# Designing a minibinder against a bacterial STAS/SEC14 domain-containing protein

Target sequence: MPIDINYLQDDIGVEFNIWGAITGAEAIEANKNFLKLRYKIVDRTNCTEYLINNEEIQLIVNMEKEIAKVNPNLIIALISSSTLQYAMSRVWQQYVEVSDSGYKTAVIKDRKSAEKWIQEQLEKSNKNINKKN

Starting binder: DEEERMLRRQFRYALRLLRHLKKEVIEELYEVKKKIKSEAKSSDEISEATRKYFRLAVVLRKIRAIIRELEEELEE

Predicted starting complex, target first:
Amino acid sequence: MPIDINYLQDDIGVEFNIWGAITGAEAIEANKNFLKLRYKIVDRTNCTEYLINNEEIQLIVNMEKEIAKVNPNLIIALISSSTLQYAMSRVWQQYVEVSDSGYKTAVIKDRKSAEKWIQEQLEKSNKNINKKN
Amino acid sequence: DEEERMLRRQFRYALRLLRHLKKEVIEELYEVKKKIKSEAKSSDEISEATRKYFRLAVVLRKIRAIIRELEEELEE
Repeated sequence: MPIDINYLQDDIGVEFNIWGAITGAEAIEANKNFLKLRYKIVDRTNCTEYLINNEEIQLIVNMEKEIAKVNPNLIIALISSSTLQYAMSRVWQQYVEVSDSGYKTAVIKDRKSAEKWIQEQLEKSNKNINKKN
Repeated sequence: DEEERMLRRQFRYALRLLRHLKKEVIEELYEVKKKIKSEAKSSDEISEATRKYFRLAVVLRKIRAIIRELEEELEE
């Protein structure tokens, strides 16, 4: 309920729009079943309270690490339009770094910039694939 | 005001999460260092542990820098 999930580009992309207070259980449930994901957008613009503890963060990072094993070019955009959202996004980035997760994250200030960054990353990946054409 | 207090609480929460992660990384660095010095480890195991040590050392430096950054935001 505090997370709106939108599936993008034939389910290779997903957008999480978070609003209000979010618990660890809610965040974990929202992150299930994305084993073939190419990119994720996490928008916390309307999130007012962060109730996710360190163990829950680690569990979600591990779920994303499993996705990266299937798709090593996995990218995650963390939309951070406020100082608080920036702080929480930096926390997430460090958990990703410690876990040696093999996927790329970016902290980006708004949705339009996040979409542009994702498109640029996807085009870069497609250029490498198209070399065999 | 009330919004300022809420913001400061949320920053303190982010700091608590980072400080917990810092402690875990320091403990892992200690364990990895012990593995590097173990007499019973193969060359491949020592090489892997050494790479992990340097990776985590870089991450620890990043964590410390972010903690300082957030502490400064709270003190303004």

All the structures and binding outcomes here come from a model, and none has been measured.

## H20T and K62N

In the starting binder, our baseline, H20 hydrogen-bonds to the target's N54, and K62 forms a salt bridge with the target's E97. Changing both is predicted to be tolerated, and the baseline stays.

T20 still rests against N54 but loses the hydrogen bond, while N62 only grazes the target's R90 and Q94. Neither original bond seems essential, though new contacts from the binder's Q10 and Y13 may compensate.

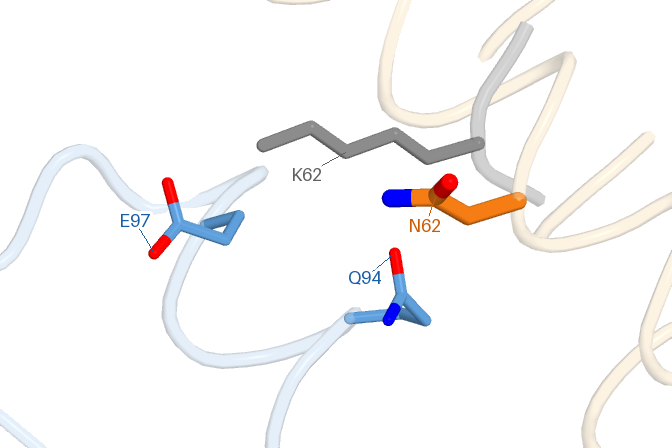
K62N near target Q94 and E97, with the old side chain gray, the new one orange and target residues blue. Only one of the repeated predictions is pictured each time, with dashes for its possible hydrogen bonds; only those that persist from model to model count as bonds in the text.

## L17Q and R55K

L17, on the binder's first helix, lies against the target's N53, N54, I57 and V91. R55, on the second, pairs with target D100 and hydrogen-bonds to the backbone of E97 and V98. This mutant is far less likely to bind, by the model.

No reliable bound structure emerges. Losing leucine's hydrophobic packing and arginine's multiple hydrogen bonds together may be too much for this baseline.

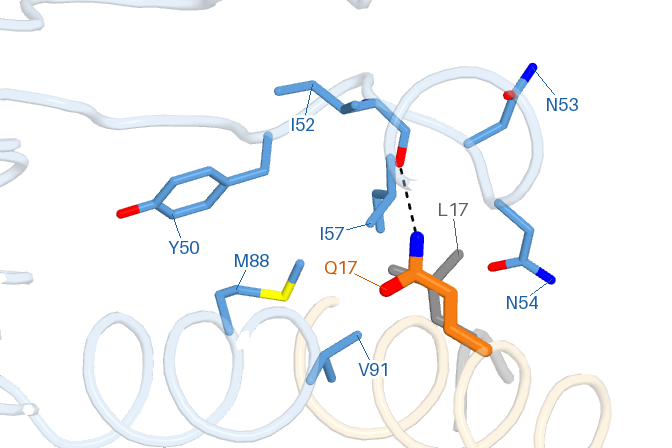
L17Q among target residues including N53, N54, I57 and V91.

## F11Q and I66R

The binder's F11 covers target T83 and A87, and its I66 leans on target R90 and Q94. The pair comes out far behind in the prediction.

The model cannot place this binder with confidence. Both changes make a hydrophobic contact polar, and R66 would bring positive charge close to R90, so either could be responsible.

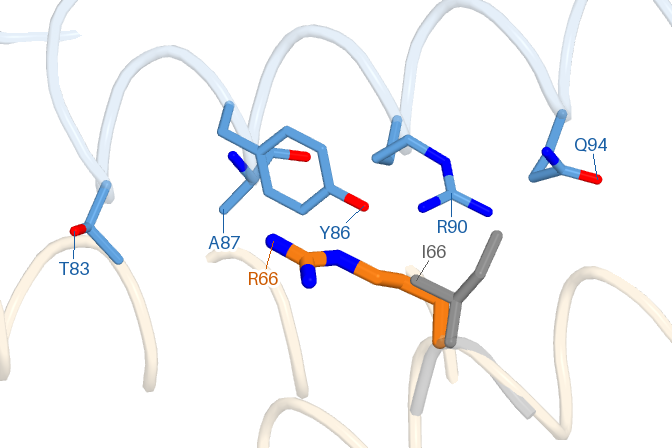
I66R overlaid on the baseline pose, near target A87, R90 and Q94.

## L21V and K62Y

L21 sits against the target's Q94, Y95 and V98, and K62 pairs with its E97. The result is a much poorer predicted binder, with no dependable pose.

Valine is shorter and less suited to a helix than leucine, so it may underfill this patch. K62 has already been replaced without apparent cost, which casts suspicion on L21V, but tyrosine's bulk could also matter.

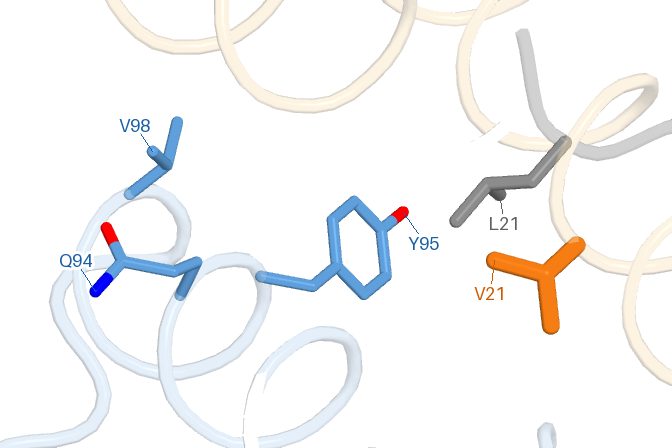
L21V facing target Q94, Y95 and V98.

## L17M and L56I

L17 packs around the target's I57 and V91, with a backbone hydrogen bond to target Y95. L56 just brushes target V98. These changes are predicted to be damaging.

M17 keeps the packing and adds target M88, while its backbone bond moves to N54. I56 makes no lasting contact. The contacts do not explain the drop, though methionine's flexibility or isoleucine's lower helix propensity might.

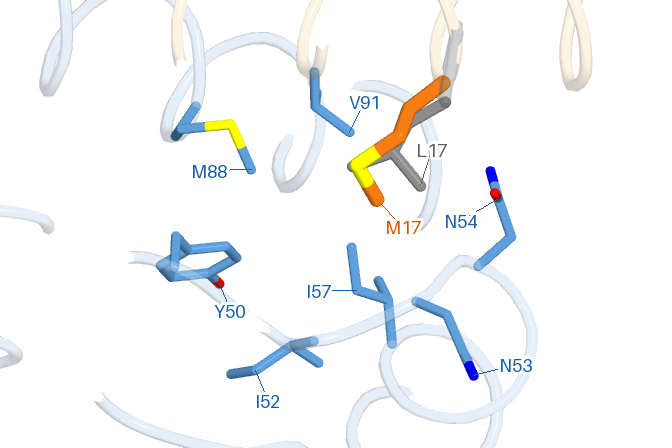
L17M with target N54, I57, M88, V91 and their neighbors.

## L17Q and L70A

L17 contacts the target's N53, N54, I57 and V91, while L70, late in the second helix, rests on target A87. By the model, this mutant is much less likely to bind.

Its placement is too uncertain to read contacts from. Removing a leucine from each helix may leave too little hydrophobic contact, but the cost cannot be divided between them.

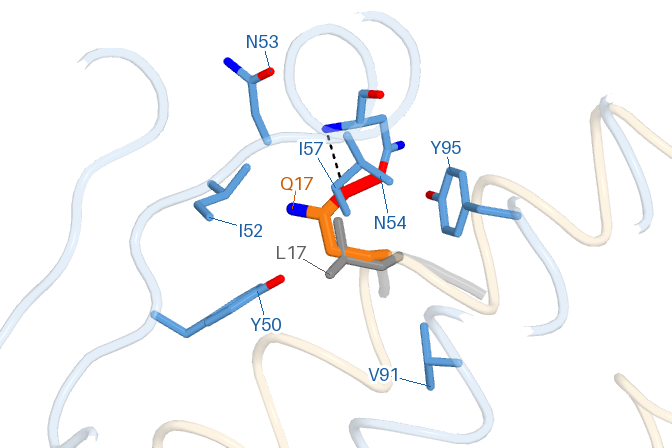
L17Q beside target residues including I52, N54, I57 and Y95.

## E69F and L70Y

The binder's E69 hydrogen-bonds to target Y86 and forms a salt bridge with target R90. Next door, L70 touches target A87. The aromatic pair comes out behind in the prediction.

Y70 still contacts A87, but F69 finds no steady partner. The likeliest cost is the lost carboxylate, whose polar bonds phenylalanine cannot make.

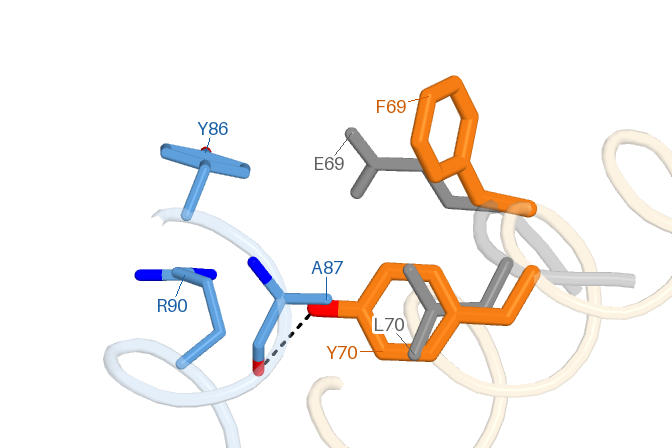
L70Y and E69F near target Y86, A87 and R90.

## K62M and E69N

K62 and E69 each form a salt bridge, with the target's E97 and R90 respectively. Neutralizing both is predicted to be severely damaging.

No convincing complex is modelled. Since K62's bridge looked dispensable earlier, E69 is the stronger suspect: asparagine is both shorter and uncharged.

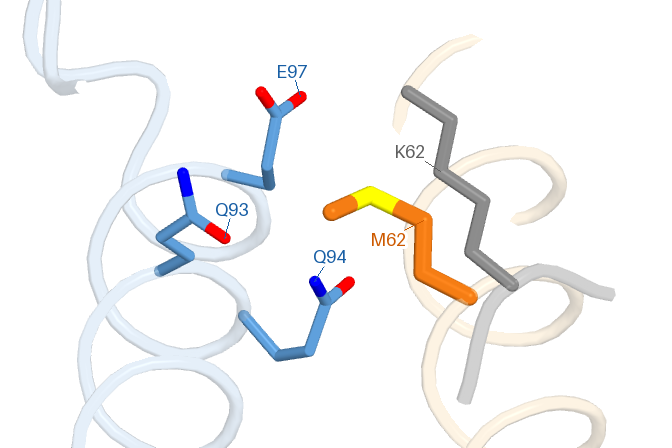
K62M overlaid on the baseline pose, beside target Q93, Q94 and E97.

## Q10F and R55Y

Q10 touches the target's L84, and R55 engages target D100 and the backbone just before it. This mutant is a poorer predicted binder.

F10 spreads onto target T48, E49 and Y50. Y55 keeps a hydrogen bond to the E97 backbone but cannot form a salt bridge, and the binder's R51 pairs with D100 instead. Broader contact does not help here, perhaps because these polar loops suit aromatic rings poorly.

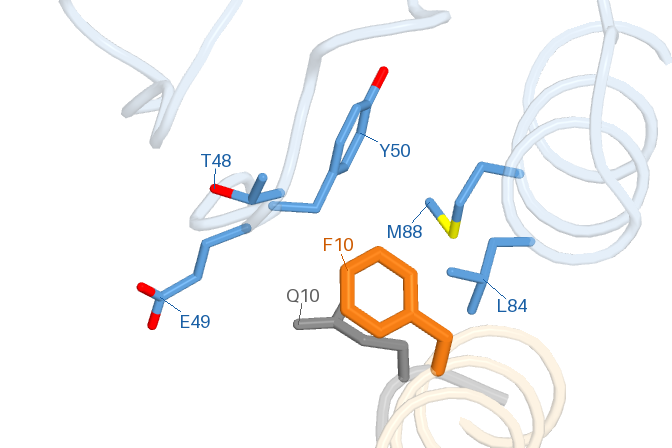
Q10F near target T48, E49, Y50, L84 and M88.

## Q10R and L70V

Q10 lies against target L84, and L70 against target A87. The model rates this mutant less likely to bind.

R10 gains a salt bridge with target E49 and a hydrogen bond to the T48 backbone. However, V70 hardly reaches A87, and the binder's L18 loses contact with target Q94. The lost packing may outweigh polar bonds that must compete with water.

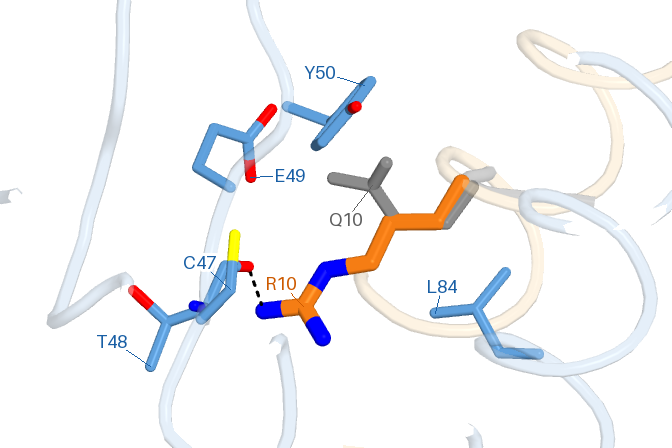
Q10R beside target T48, E49, Y50 and L84.

## A14V and R55K

The binder's small A14 only skims target A87, M88 and V91. R55 bonds to target D100 and the backbone of E97 and V98. The mutant comes out about level in the prediction, so neither change is kept.

V14 now packs against A87, while K55 retains the salt bridge but drops the backbone bonds. A gain and a loss may cancel, or both changes may be neutral.

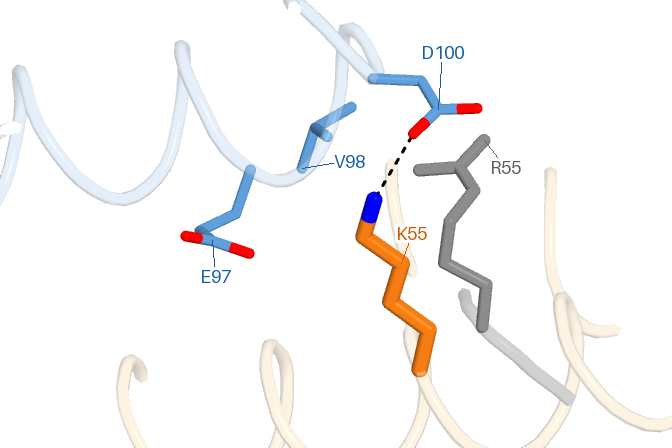
R55K near target E97, V98 and D100.

## R55K and E69I

R55 holds the target's D100 and nearby backbone, while E69 bonds to its Y86 and R90. This combination is a far poorer predicted binder.

K55 again keeps only the salt bridge, and I69 makes just a glancing contact with Y86. R55K was tolerated alongside A14V, so E69I probably carries much of the cost, unless valine was masking a penalty.

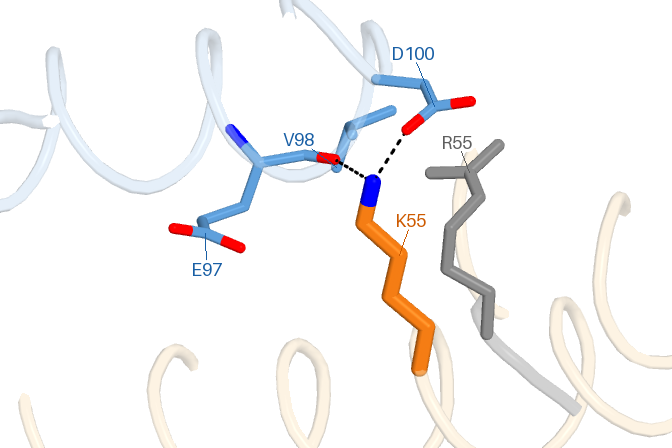
R55K with target E97, V98 and D100.

## A14V and V59K

A14 falls just short of packing on target A87, M88 and V91, and V59 rests on target E97 and V98. Together these changes are predicted to be advantageous, and both enter the baseline.

V14 packs on A87 and M88, plausibly filling space that alanine left empty. K59 keeps contact with V98 and takes over the D100 salt bridge from the binder's R55. Lysine seems suited here, with a hydrocarbon stem for V98 and a charged tip for the acid, though neither change is tested alone.

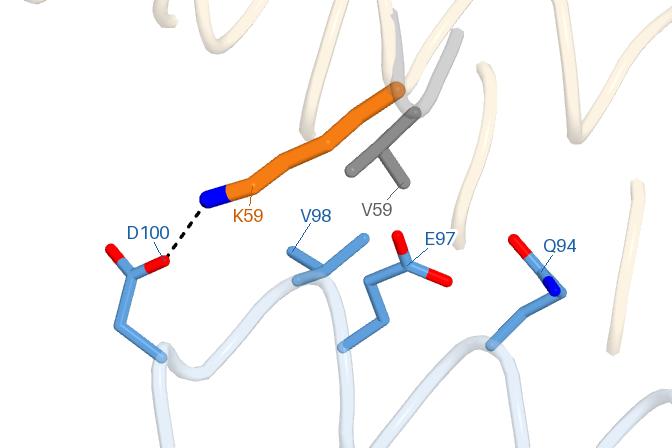
V59K beside target Q94, E97, V98 and D100.

## K59E and I63Y

K59 now pairs with target D100 and touches V98, while I63 packs against target Q94. This mutant falls far behind the new baseline in the prediction.

The model finds no trustworthy pose. E59 would face the acidic E97 and D100, making repulsion a likely cause, and the larger Y63 may add crowding.

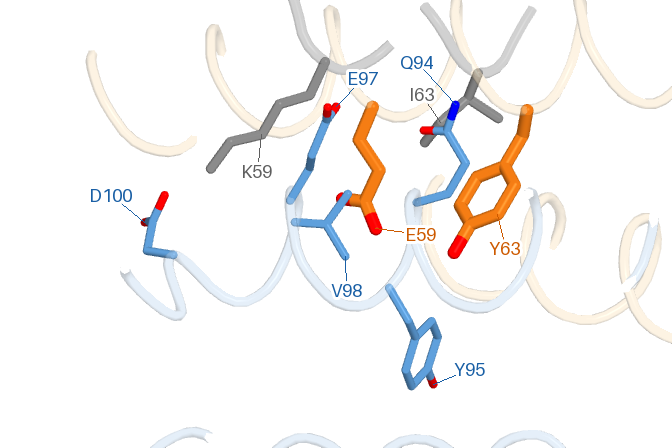
K59E and I63Y near target Q94, Y95, E97, V98 and D100.

## K62E and I63V

K62 pairs with the target's E97, and I63 contacts its Q94. Changing them makes binding far less likely, by the model.

V63 still packs on Q94, while E62 loses the salt bridge and scarcely meets Q94. On the other helix, binder F11 and L17 lose contact with target A87 and M88 respectively. Asparagine was tolerated at position 62, so repulsion from E97 is a more plausible cause than the missing bridge alone. The smaller valine may contribute.

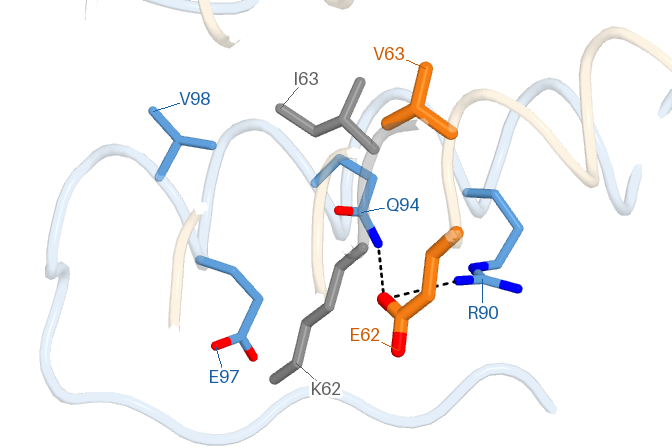
K62E and I63V facing target R90, Q94, E97 and V98.

## Y13R and E73N

Y13 hydrogen-bonds to the backbone of target I52, and E73 touches target T83. These changes are predicted to be tolerated, with no clear gain, and the baseline holds.

R13 bonds to the backbone of target Y50 and L51 instead, and N73 keeps the T83 contact. This target loop appears to accept different hydrogen-bond donors.

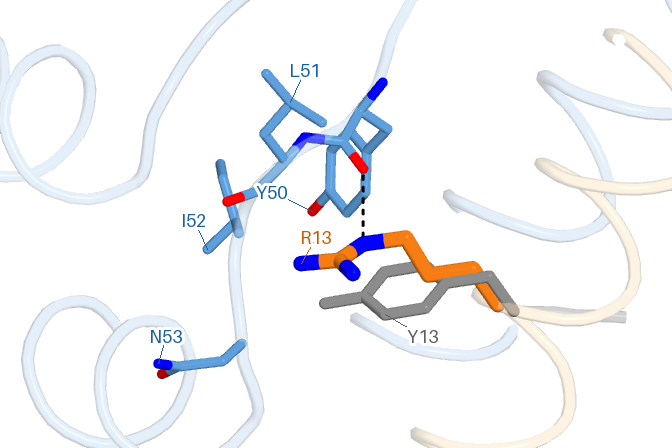
Y13R along target Y50, L51, I52 and N53.

## L17Q and E28M

In the current baseline, L17 contacts target N53, N54 and M88, with a backbone hydrogen bond to Y95. E28 has no stable target contact. This mutant is a better predicted binder, and both changes are kept.

Q17 hydrogen-bonds to the target's I52 backbone and, through its own backbone, to N54. M28 adds hydrophobic contact with target V98. L17Q appeared in two much poorer mutants, but with different partners and without V14 or K59. Perhaps packing from V14 and M28 frees position 17 for a polar role.

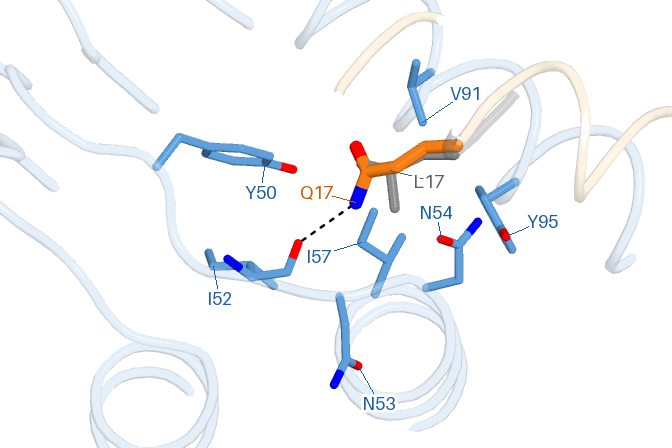
L17Q among target residues including I52, N53, N54 and Y95.

## The final design

The best design carries A14V, L17Q, E28M and V59K. It is a better predicted binder than the start, and its interface is modelled with confidence.

Final binder: DEEERMLRRQFRYVLRQLRHLKKEVIEMLYEVKKKIKSEAKSSDEISEATRKYFRLAVKLRKIRAIIRELEEELEE

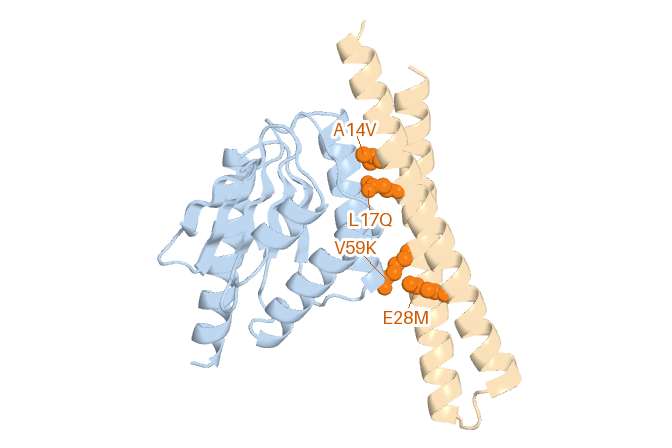
The final complex, with the target pale blue, the binder pale orange and the changed side chains as orange spheres.

## What this target wants

The predictions favor hydrophobic side chains along the target's helical surface from T83 to V98. The binder's first helix supplies F11 and V14 around A87, L18 at V91, and L21, V25 and M28 at V98. Its second supplies I63, I66 and L70. Mutants that shorten L21, I63 or L70, or make F11 and I66 polar, all fare worse, although each carries two changes.

They also favor complementary charges: a lysine at binder position 59 for target D100, and a glutamate at 69 for target R90 and Y86. Every mutant that replaces E69 is a poorer predicted binder. Avoid acids at binder positions 59 and 62, near the target's E97 and D100.

Along the target's T48 to N54 stretch, the predictions favor hydrogen-bond donors that reach the backbone: glutamine at binder position 10, and tyrosine or arginine at 13. Glutamine at 17 is favored only in the design that also has V14, M28 and K59, so do not assume that it transfers to another background.